The target is a helix-turn-helix protein from Pseudomonas: MTPDEAIGIAIRQSRMAQRLAQEEIGASQSFVSDVERGKKSLTVQRLDAFAKTLGIQPSTLMIHAALISQPEMTIDELFETVRSELRRSCIDSQPPPSLAK

The starting binder is a nanobody, numbered sequentially along its chain: EVQLVESGGGLVQPGRSLTLSCAASGFTIEYLVMGWYRQAPGKQRELVAAIFRRRTKYADSVKGRFTISRDNAKNSIYLQMNSLRPEDTALYYCALQLNPVDIGSVDAVDYWGQGTQVTVSS

Predicted complex (target, then binder):
Amino acid sequence: MTPDEAIGIAIRQSRMAQRLAQEEIGASQSFVSDVERGKKSLTVQRLDAFAKTLGIQPSTLMIHAALISQPEMTIDELFETVRSELRRSCIDSQPPPSLAK
Amino acid sequence: EVQLVESGGGLVQPGRSLTLSCAASGFTIEYLVMGWYRQAPGKQRELVAAIFRRRTKYADSVKGRFTISRDNAKNSIYLQMNSLRPEDTALYYCALQLNPVDIGSVDAVDYWGQGTQVTVSS
Repeated sequence: MTPDEAIGIAIRQSRMAQRLAQEEIGASQSFVSDVERGKKSLTVQRLDAFAKTLGIQPSTLMIHAALISQPEMTIDELFETVRSELRRSCIDSQPPPSLAK
Repeated sequence: EVQLVESGGGLVQPGRSLTLSCAASGFTIEYLVMGWYRQAPGKQRELVAAIFRRRTKYADSVKGRFTISRDNAKNSIYLQMNSLRPEDTALYYCALQLNPVDIGSVDAVDYWGQGTQVTVSS
């Protein structure tokens, strides 16, 4: 499964969960159809625009796509991986927050 | 329009087997969470089995006796119920969940079928 296919499925499923038609999410119906089928790649700007119309974070769409692509991974396992990676990438190797509380 | 149509329910004796089917239309189910839930009289609706891609989840009470499966070509799921017991008597619902979060939770289900009755009695 390609990344474009996975994100396309996530967009379609999120749109349908909100009972929205393809023409209701901020682009032409034909473009949305191609994206949902994995026929077109999204820019970061377009992904953000779709997420805003859907009322969700762009990261929600990316996480949804990751769960579709990696069905053996639970959402809790994915969140722990993402949390760990953010610690290494964003916090200049500082130790994790205290768990004393 | 999303439709989930259950079939295969009926009256069976304890210890026998039954296969439930659910045909889905309006969605291609390959990348969705599909499941079977049941509701006995006076009880809350509960998970029986769920399937997402290659992963399956079962209620403890049916594990080892029931098997969920999916046929993508027929856009359908099945529940093979073996060694049926009187306590398996319930209305069985096909369910569809559009995202793979909180798999098996009733609150996560987006669409329900009408249900098919399974009665296990002497």

Every structure and binding outcome here is a computer prediction, not a measurement.

## Step 1: Phe52Ile

Q: Phe52, in the binder's CDR2 loop, rests against the target's Leu67 and Pro71. Does Phe52Ile leave predicted binding better or worse?

A: Far worse, so the starting design remains the incumbent, our best so far. The variant cannot be placed confidently on the target. Isoleucine branches close to the backbone and probably cannot cover the surface that the flat ring does.

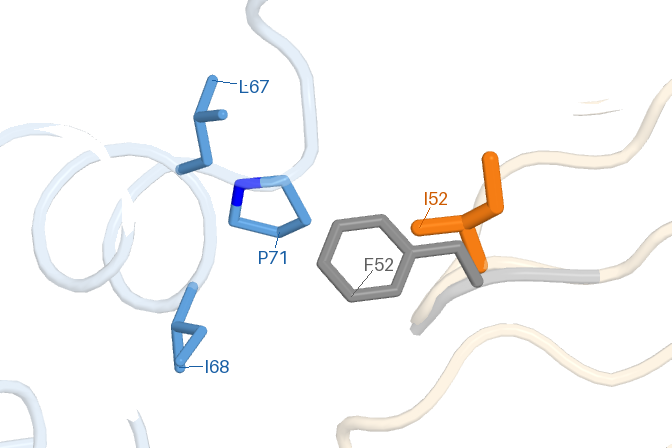
Phe52Ile laid onto the earlier design's pose, with the old side chain gray, the new one orange and target Leu67, Ile68 and Pro71 blue. Only one of the repeated predictions is pictured each time, with dashes for its possible hydrogen bonds; the discussion ignores those that don't recur across predictions.

## Step 2: Tyr31Asn

Q: Tyr31 in CDR1 touches target Met1 and Ile9 and makes a backbone hydrogen bond to target Gln13. What is your verdict on Tyr31Asn?

A: Strongly detrimental in the prediction, and the incumbent stays. No reliable binding arrangement emerges. A short, polar amide is probably a poor replacement for a ring beside two hydrophobic side chains.

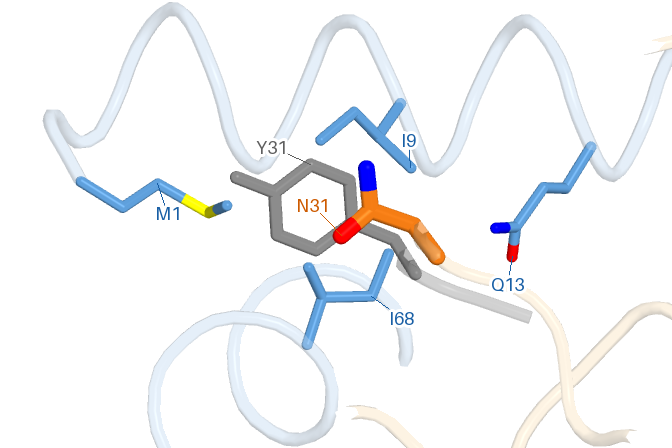
Tyr31Asn, with target Met1, Ile9, Gln13 and Ile68.

## Step 3: Arg54Lys

Q: Arg54 in CDR2 forms a salt bridge with Glu72 in a target loop. After Arg54Lys, does predicted binding go down?

A: No, it stays about level, and we keep the incumbent. Lysine retains the positive charge but holds no steady contact with the target. The salt bridge may therefore be worth little, as is common where water competes for charged groups.

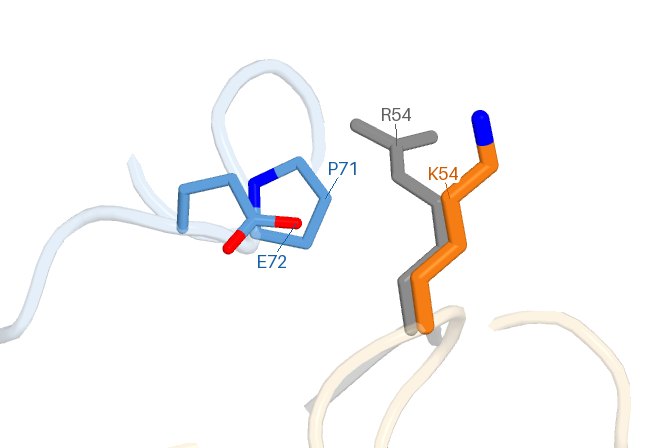
Arg54Lys, with target Pro71 and Glu72.

## Step 4: Tyr31Leu

Q: Return to the binder's Tyr31, lying against target Met1 and Ile9. Gain, loss or no change from Tyr31Leu?

A: A large predicted loss, so tyrosine stays. Again the binder's placement is uncertain. Since leucine fares as badly as asparagine, hydrophobicity alone seems insufficient, and the site may need tyrosine's reach, flat ring or hydroxyl.

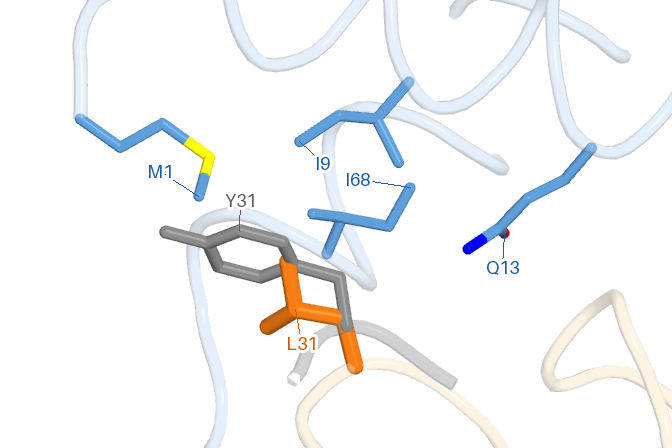
Tyr31Leu, with target Met1, Ile9, Gln13 and Ile68.

## Step 5: Tyr111Trp

Q: Tyr111 in CDR3 leans on target Arg19 and hydrogen-bonds to it. How does binding shift, if at all, with Tyr111Trp?

A: Predicted binding hardly shifts, and the incumbent stands. Tryptophan still lies against Arg19 but lacks the hydrogen bond, while binder Arg55 loses its packing against target Pro71. Either ring can sit against arginine, which suggests that the hydrogen bond is dispensable.

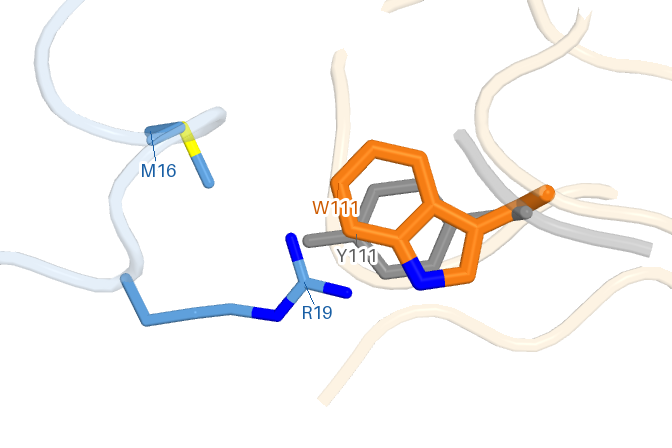
Tyr111Trp, with target Met16 and Arg19.

## Step 6: Phe27His

Q: Phe27 in CDR1 contacts Met16 on a target helix. Is Phe27His expected to bind better or worse than the incumbent?

A: Neither; the two look about equal, so the mutation is set aside. Histidine keeps the Met16 contact, and packing against target Gln13 passes from binder Leu32 to Leu98. A smaller, more polar ring apparently serves about as well here.

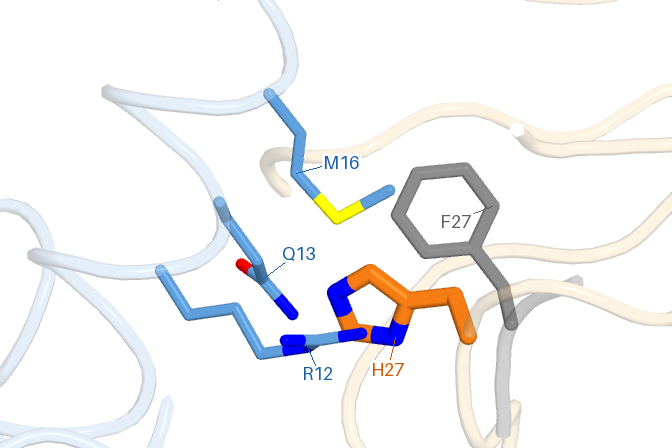
Phe27His, with target Arg12, Gln13 and Met16.

## Step 7: Asn99Ile

Q: Asn99 in CDR3 sits against His64 on a target helix. Your verdict on Asn99Ile?

A: Predicted to be beneficial, and this variant becomes the incumbent. Ile99 only grazes target Gln13, Ser14 and His64, and binder Leu32 loses its contact with Gln13, so the contacts do not explain the gain. Perhaps isoleucine is easier to shield from water than an amide, or its branching steadies the loop.

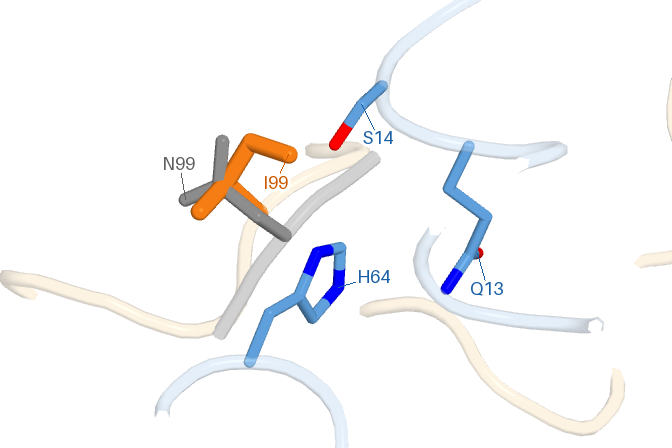
Asn99Ile, with target Gln13, Ser14 and His64.

## Step 8: Phe52Thr

Q: In the new incumbent, binder Phe52 rests on target Leu67. Does predicted binding fall after Phe52Thr?

A: Yes, steeply, and phenylalanine stays. The prediction yields no dependable complex. Threonine branches near the backbone like isoleucine and is smaller and more polar, so it probably leaves Leu67 poorly covered.

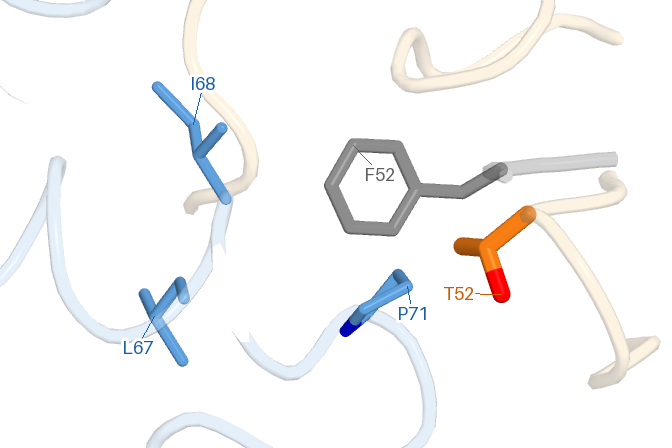
Phe52Thr, with target Leu67, Ile68 and Pro71.

## Step 9: Phe52Leu

Q: Take the same contact, binder Phe52 against target Leu67. Does Phe52Leu bring a gain, a loss or no change?

A: A predicted loss, though milder than those with isoleucine and threonine, and the incumbent holds. The structure is too uncertain to show new contacts. Leucine branches farther from the backbone and may imitate part of the ring's shape.

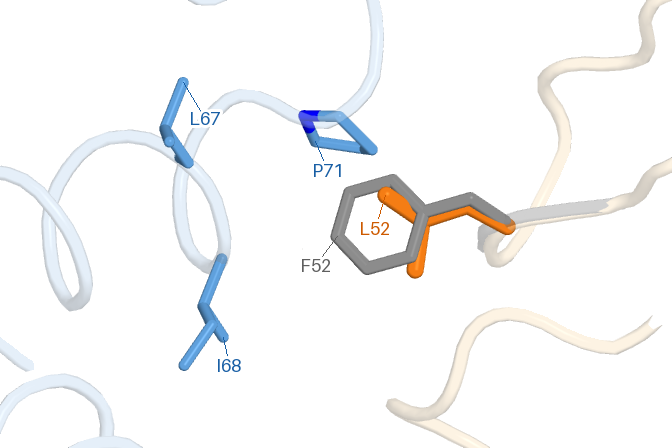
Phe52Leu, with target Leu67, Ile68 and Pro71.

## Step 10: Phe52Tyr

Q: Phe52Tyr adds a hydroxyl to the binder ring that meets target Leu67. Can you tell which way binding shifts, if it does?

A: It is predicted to shift downward, leaving the incumbent in place. The binder again lacks a trustworthy position on the target. An aromatic ring alone seems insufficient: the hydroxyl may crowd the site or be buried without a partner.

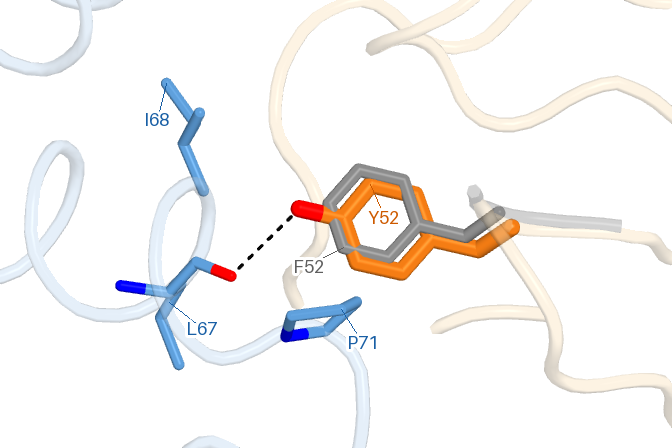
Phe52Tyr, with target Leu67, Ile68 and Pro71.

## Step 11: Phe27Ile

Q: The binder's Phe27 still touches target Met16. Does Phe27Ile leave predicted binding better or worse?

A: Better, and Ile27 joins Ile99 in the incumbent. Its partner is still Met16, so no new contact accounts for the gain. Given that histidine is neutral, a ring seems unnecessary, and a compact aliphatic group may fit the flexible methionine more snugly.

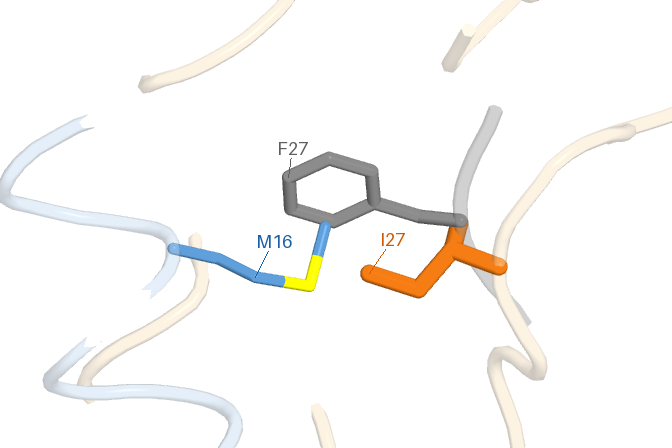
Phe27Ile, with target Met16.

## Step 12: Leu98Asn

Q: Leu98 in CDR3 nestles among Gln13, Met16 and Ala17 on one face of a target helix. What is the verdict on Leu98Asn?

A: Strongly detrimental to predicted binding, so leucine stays. Of those partners, Asn98 keeps only Ala17, although binder Tyr111 gains a hydrogen bond to target Arg19. Asparagine has roughly leucine's shape, which points to lost hydrophobic packing as the likely cause.

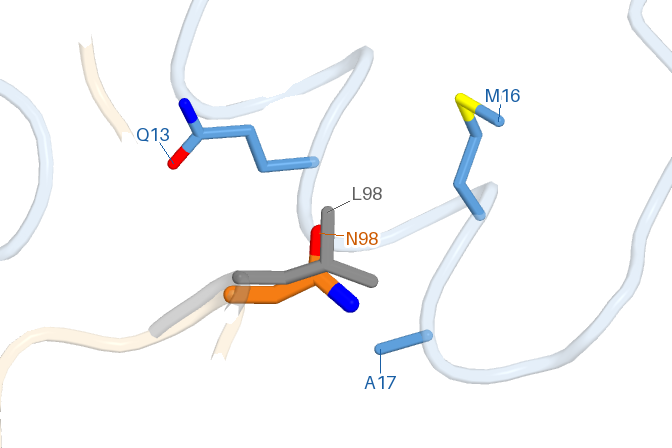
Leu98Asn, with target Gln13, Met16 and Ala17.

## Step 13: Arg54Ser

Q: The binder's Arg54 pairs with target Glu72, and Arg54Ser puts a short, uncharged side chain there. Does predicted binding drop?

A: No, it stays roughly where it was, and the incumbent is unchanged. Ser54 merely brushes target Pro71. As with lysine, the salt bridge disappears at no clear cost, suggesting that it contributes little overall.

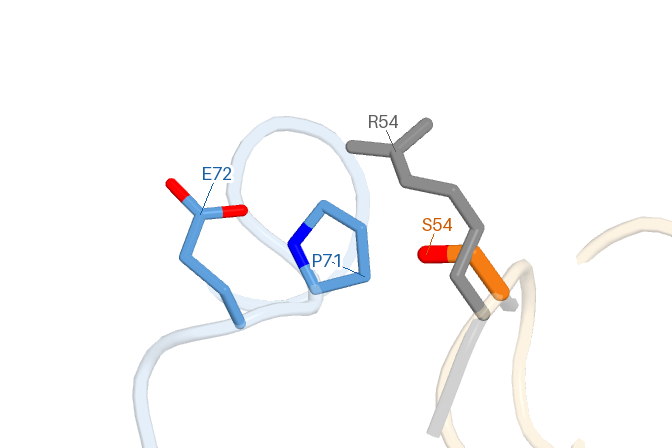
Arg54Ser, with target Pro71 and Glu72.

## Step 14: Phe52Leu alongside Ile27

Q: The binder now carries Ile27, and its Phe52 still lies on target Leu67. Gain, loss or no change from Phe52Leu in this setting?

A: A predicted loss again, and we keep Phe52. Leu52 contacts target Pro71 instead of Leu67, while binder Leu32 picks up target Gln13. Leucine seems unable to reproduce the ring's fit against Leu67.

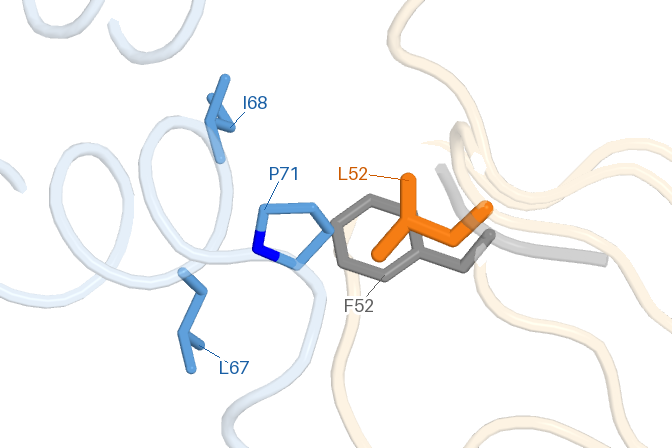
Phe52Leu, with target Leu67, Ile68 and Pro71.

## Step 15: Arg55Trp

Q: Arg55 in CDR2 lies along target Pro71 and Glu72 and hydrogen-bonds to the Pro71 backbone. In your view, does Arg55Trp make the binder stick better?

A: No, predicted binding is far worse, and the mutation is dropped. There is no convincing bound structure to inspect. The broad, rigid indole may be too bulky beside this target loop, where arginine can bend aside.

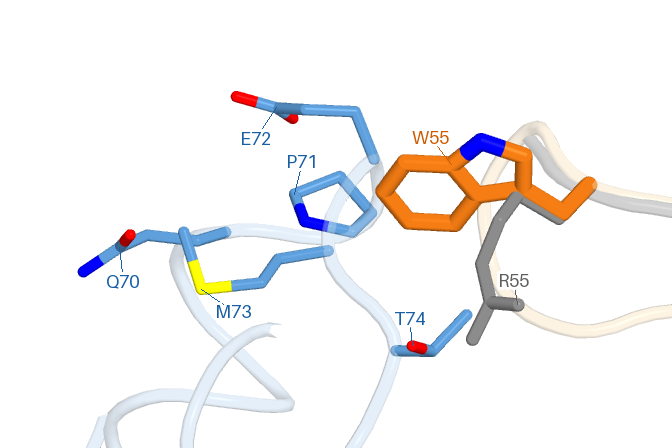
Arg55Trp laid onto the earlier design's pose, with target Gln70, Pro71, Glu72, Met73 and Thr74.

## Step 16: Leu98Ser

Q: Recall that binder Leu98 contacts target Gln13, Met16 and Ala17. How does binding move, if at all, with Leu98Ser?

A: Sharply downward in the prediction, so the incumbent stays. The variant cannot be positioned with confidence. Both polar replacements are costly, which supports a need for a substantial hydrophobic side chain against this helix.

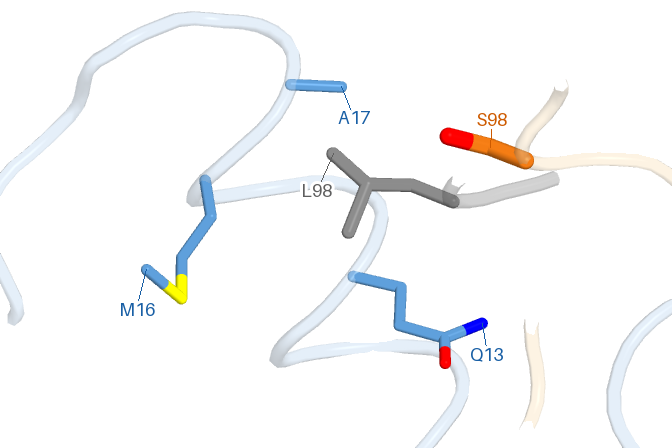
Leu98Ser, with target Gln13, Met16 and Ala17.

## Step 17: Arg55Ser

Q: Binder Arg55 still touches target Pro71 and Glu72, with its hydrogen bond to the Pro71 backbone. Is predicted binding better or worse with Arg55Ser?

A: Better, and this variant becomes the incumbent. Ser55 makes only glancing contact with Pro71, but its neighbor Arg54 now packs against both Pro71 and Glu72. A small residue may let CDR2 settle against the target loop, which would also fit the loss with tryptophan.

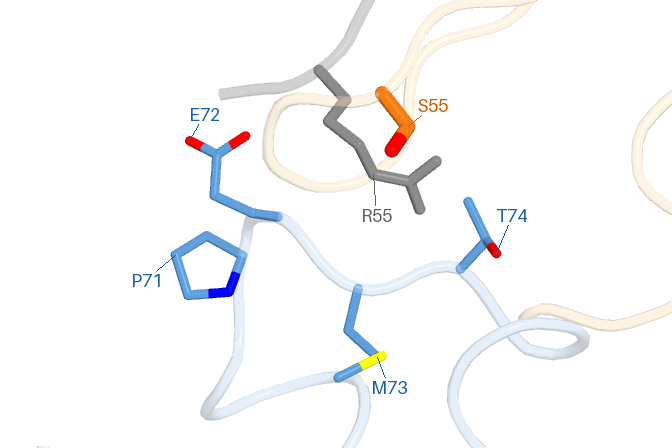
Arg55Ser, with target Pro71, Glu72, Met73 and Thr74.

## What this target wants from a binder

The best design of the series carries Phe27Ile, Arg55Ser and Asn99Ile. Its interface is confidently modelled, and it is predicted to bind far better than the start.

Its sequence is: EVQLVESGGGLVQPGRSLTLSCAASGITIEYLVMGWYRQAPGKQRELVAAIFRRSTKYADSVKGRFTISRDNAKNSIYLQMNSLRPEDTALYYCALQLIPVDIGSVDAVDYWGQGTQVTVSS

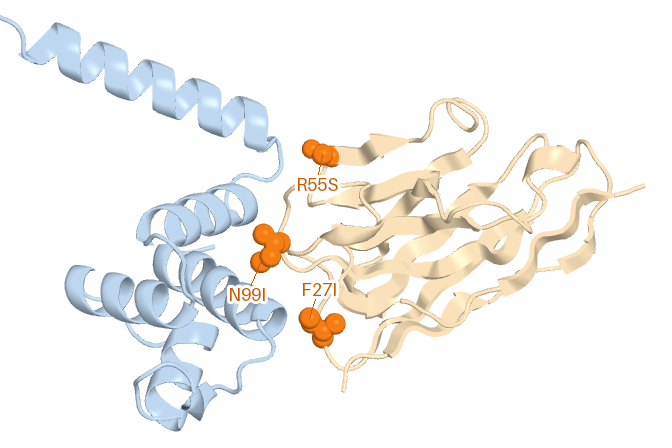
The whole final complex, with the target pale blue, the binder pale orange and the side chains that differ from the start as orange spheres.

The predictions favor well-fitted hydrophobic side chains against the target's helices, above all at three binder positions. Tyr31 covers target Met1, Ile9 and Ile68; Phe52 meets target Leu67; and Leu98 lies among target Gln13, Met16 and Ala17. Tyr31 and Leu98 also make backbone hydrogen bonds to Gln13. Every replacement tried at these three positions lowers predicted binding.

Around them, the predictions favor isoleucine at binder position 27, against target Met16, and at 99, which touches target Ala17 in the final complex. Beside the target's Pro71 loop, they favor a small serine at 55. Binder position 54 tolerates lysine or serine, and 111 tolerates tryptophan. Binder Arg53 contacts target Ile68 and Pro71, and binder Pro100 contacts target His64 and Leu67, but neither is varied, so their importance is untested.

The changes to avoid, according to the predictions, are giving up the ring at binder position 31 or 52, adding a hydroxyl to Phe52, making 98 polar and placing a bulky tryptophan at 55.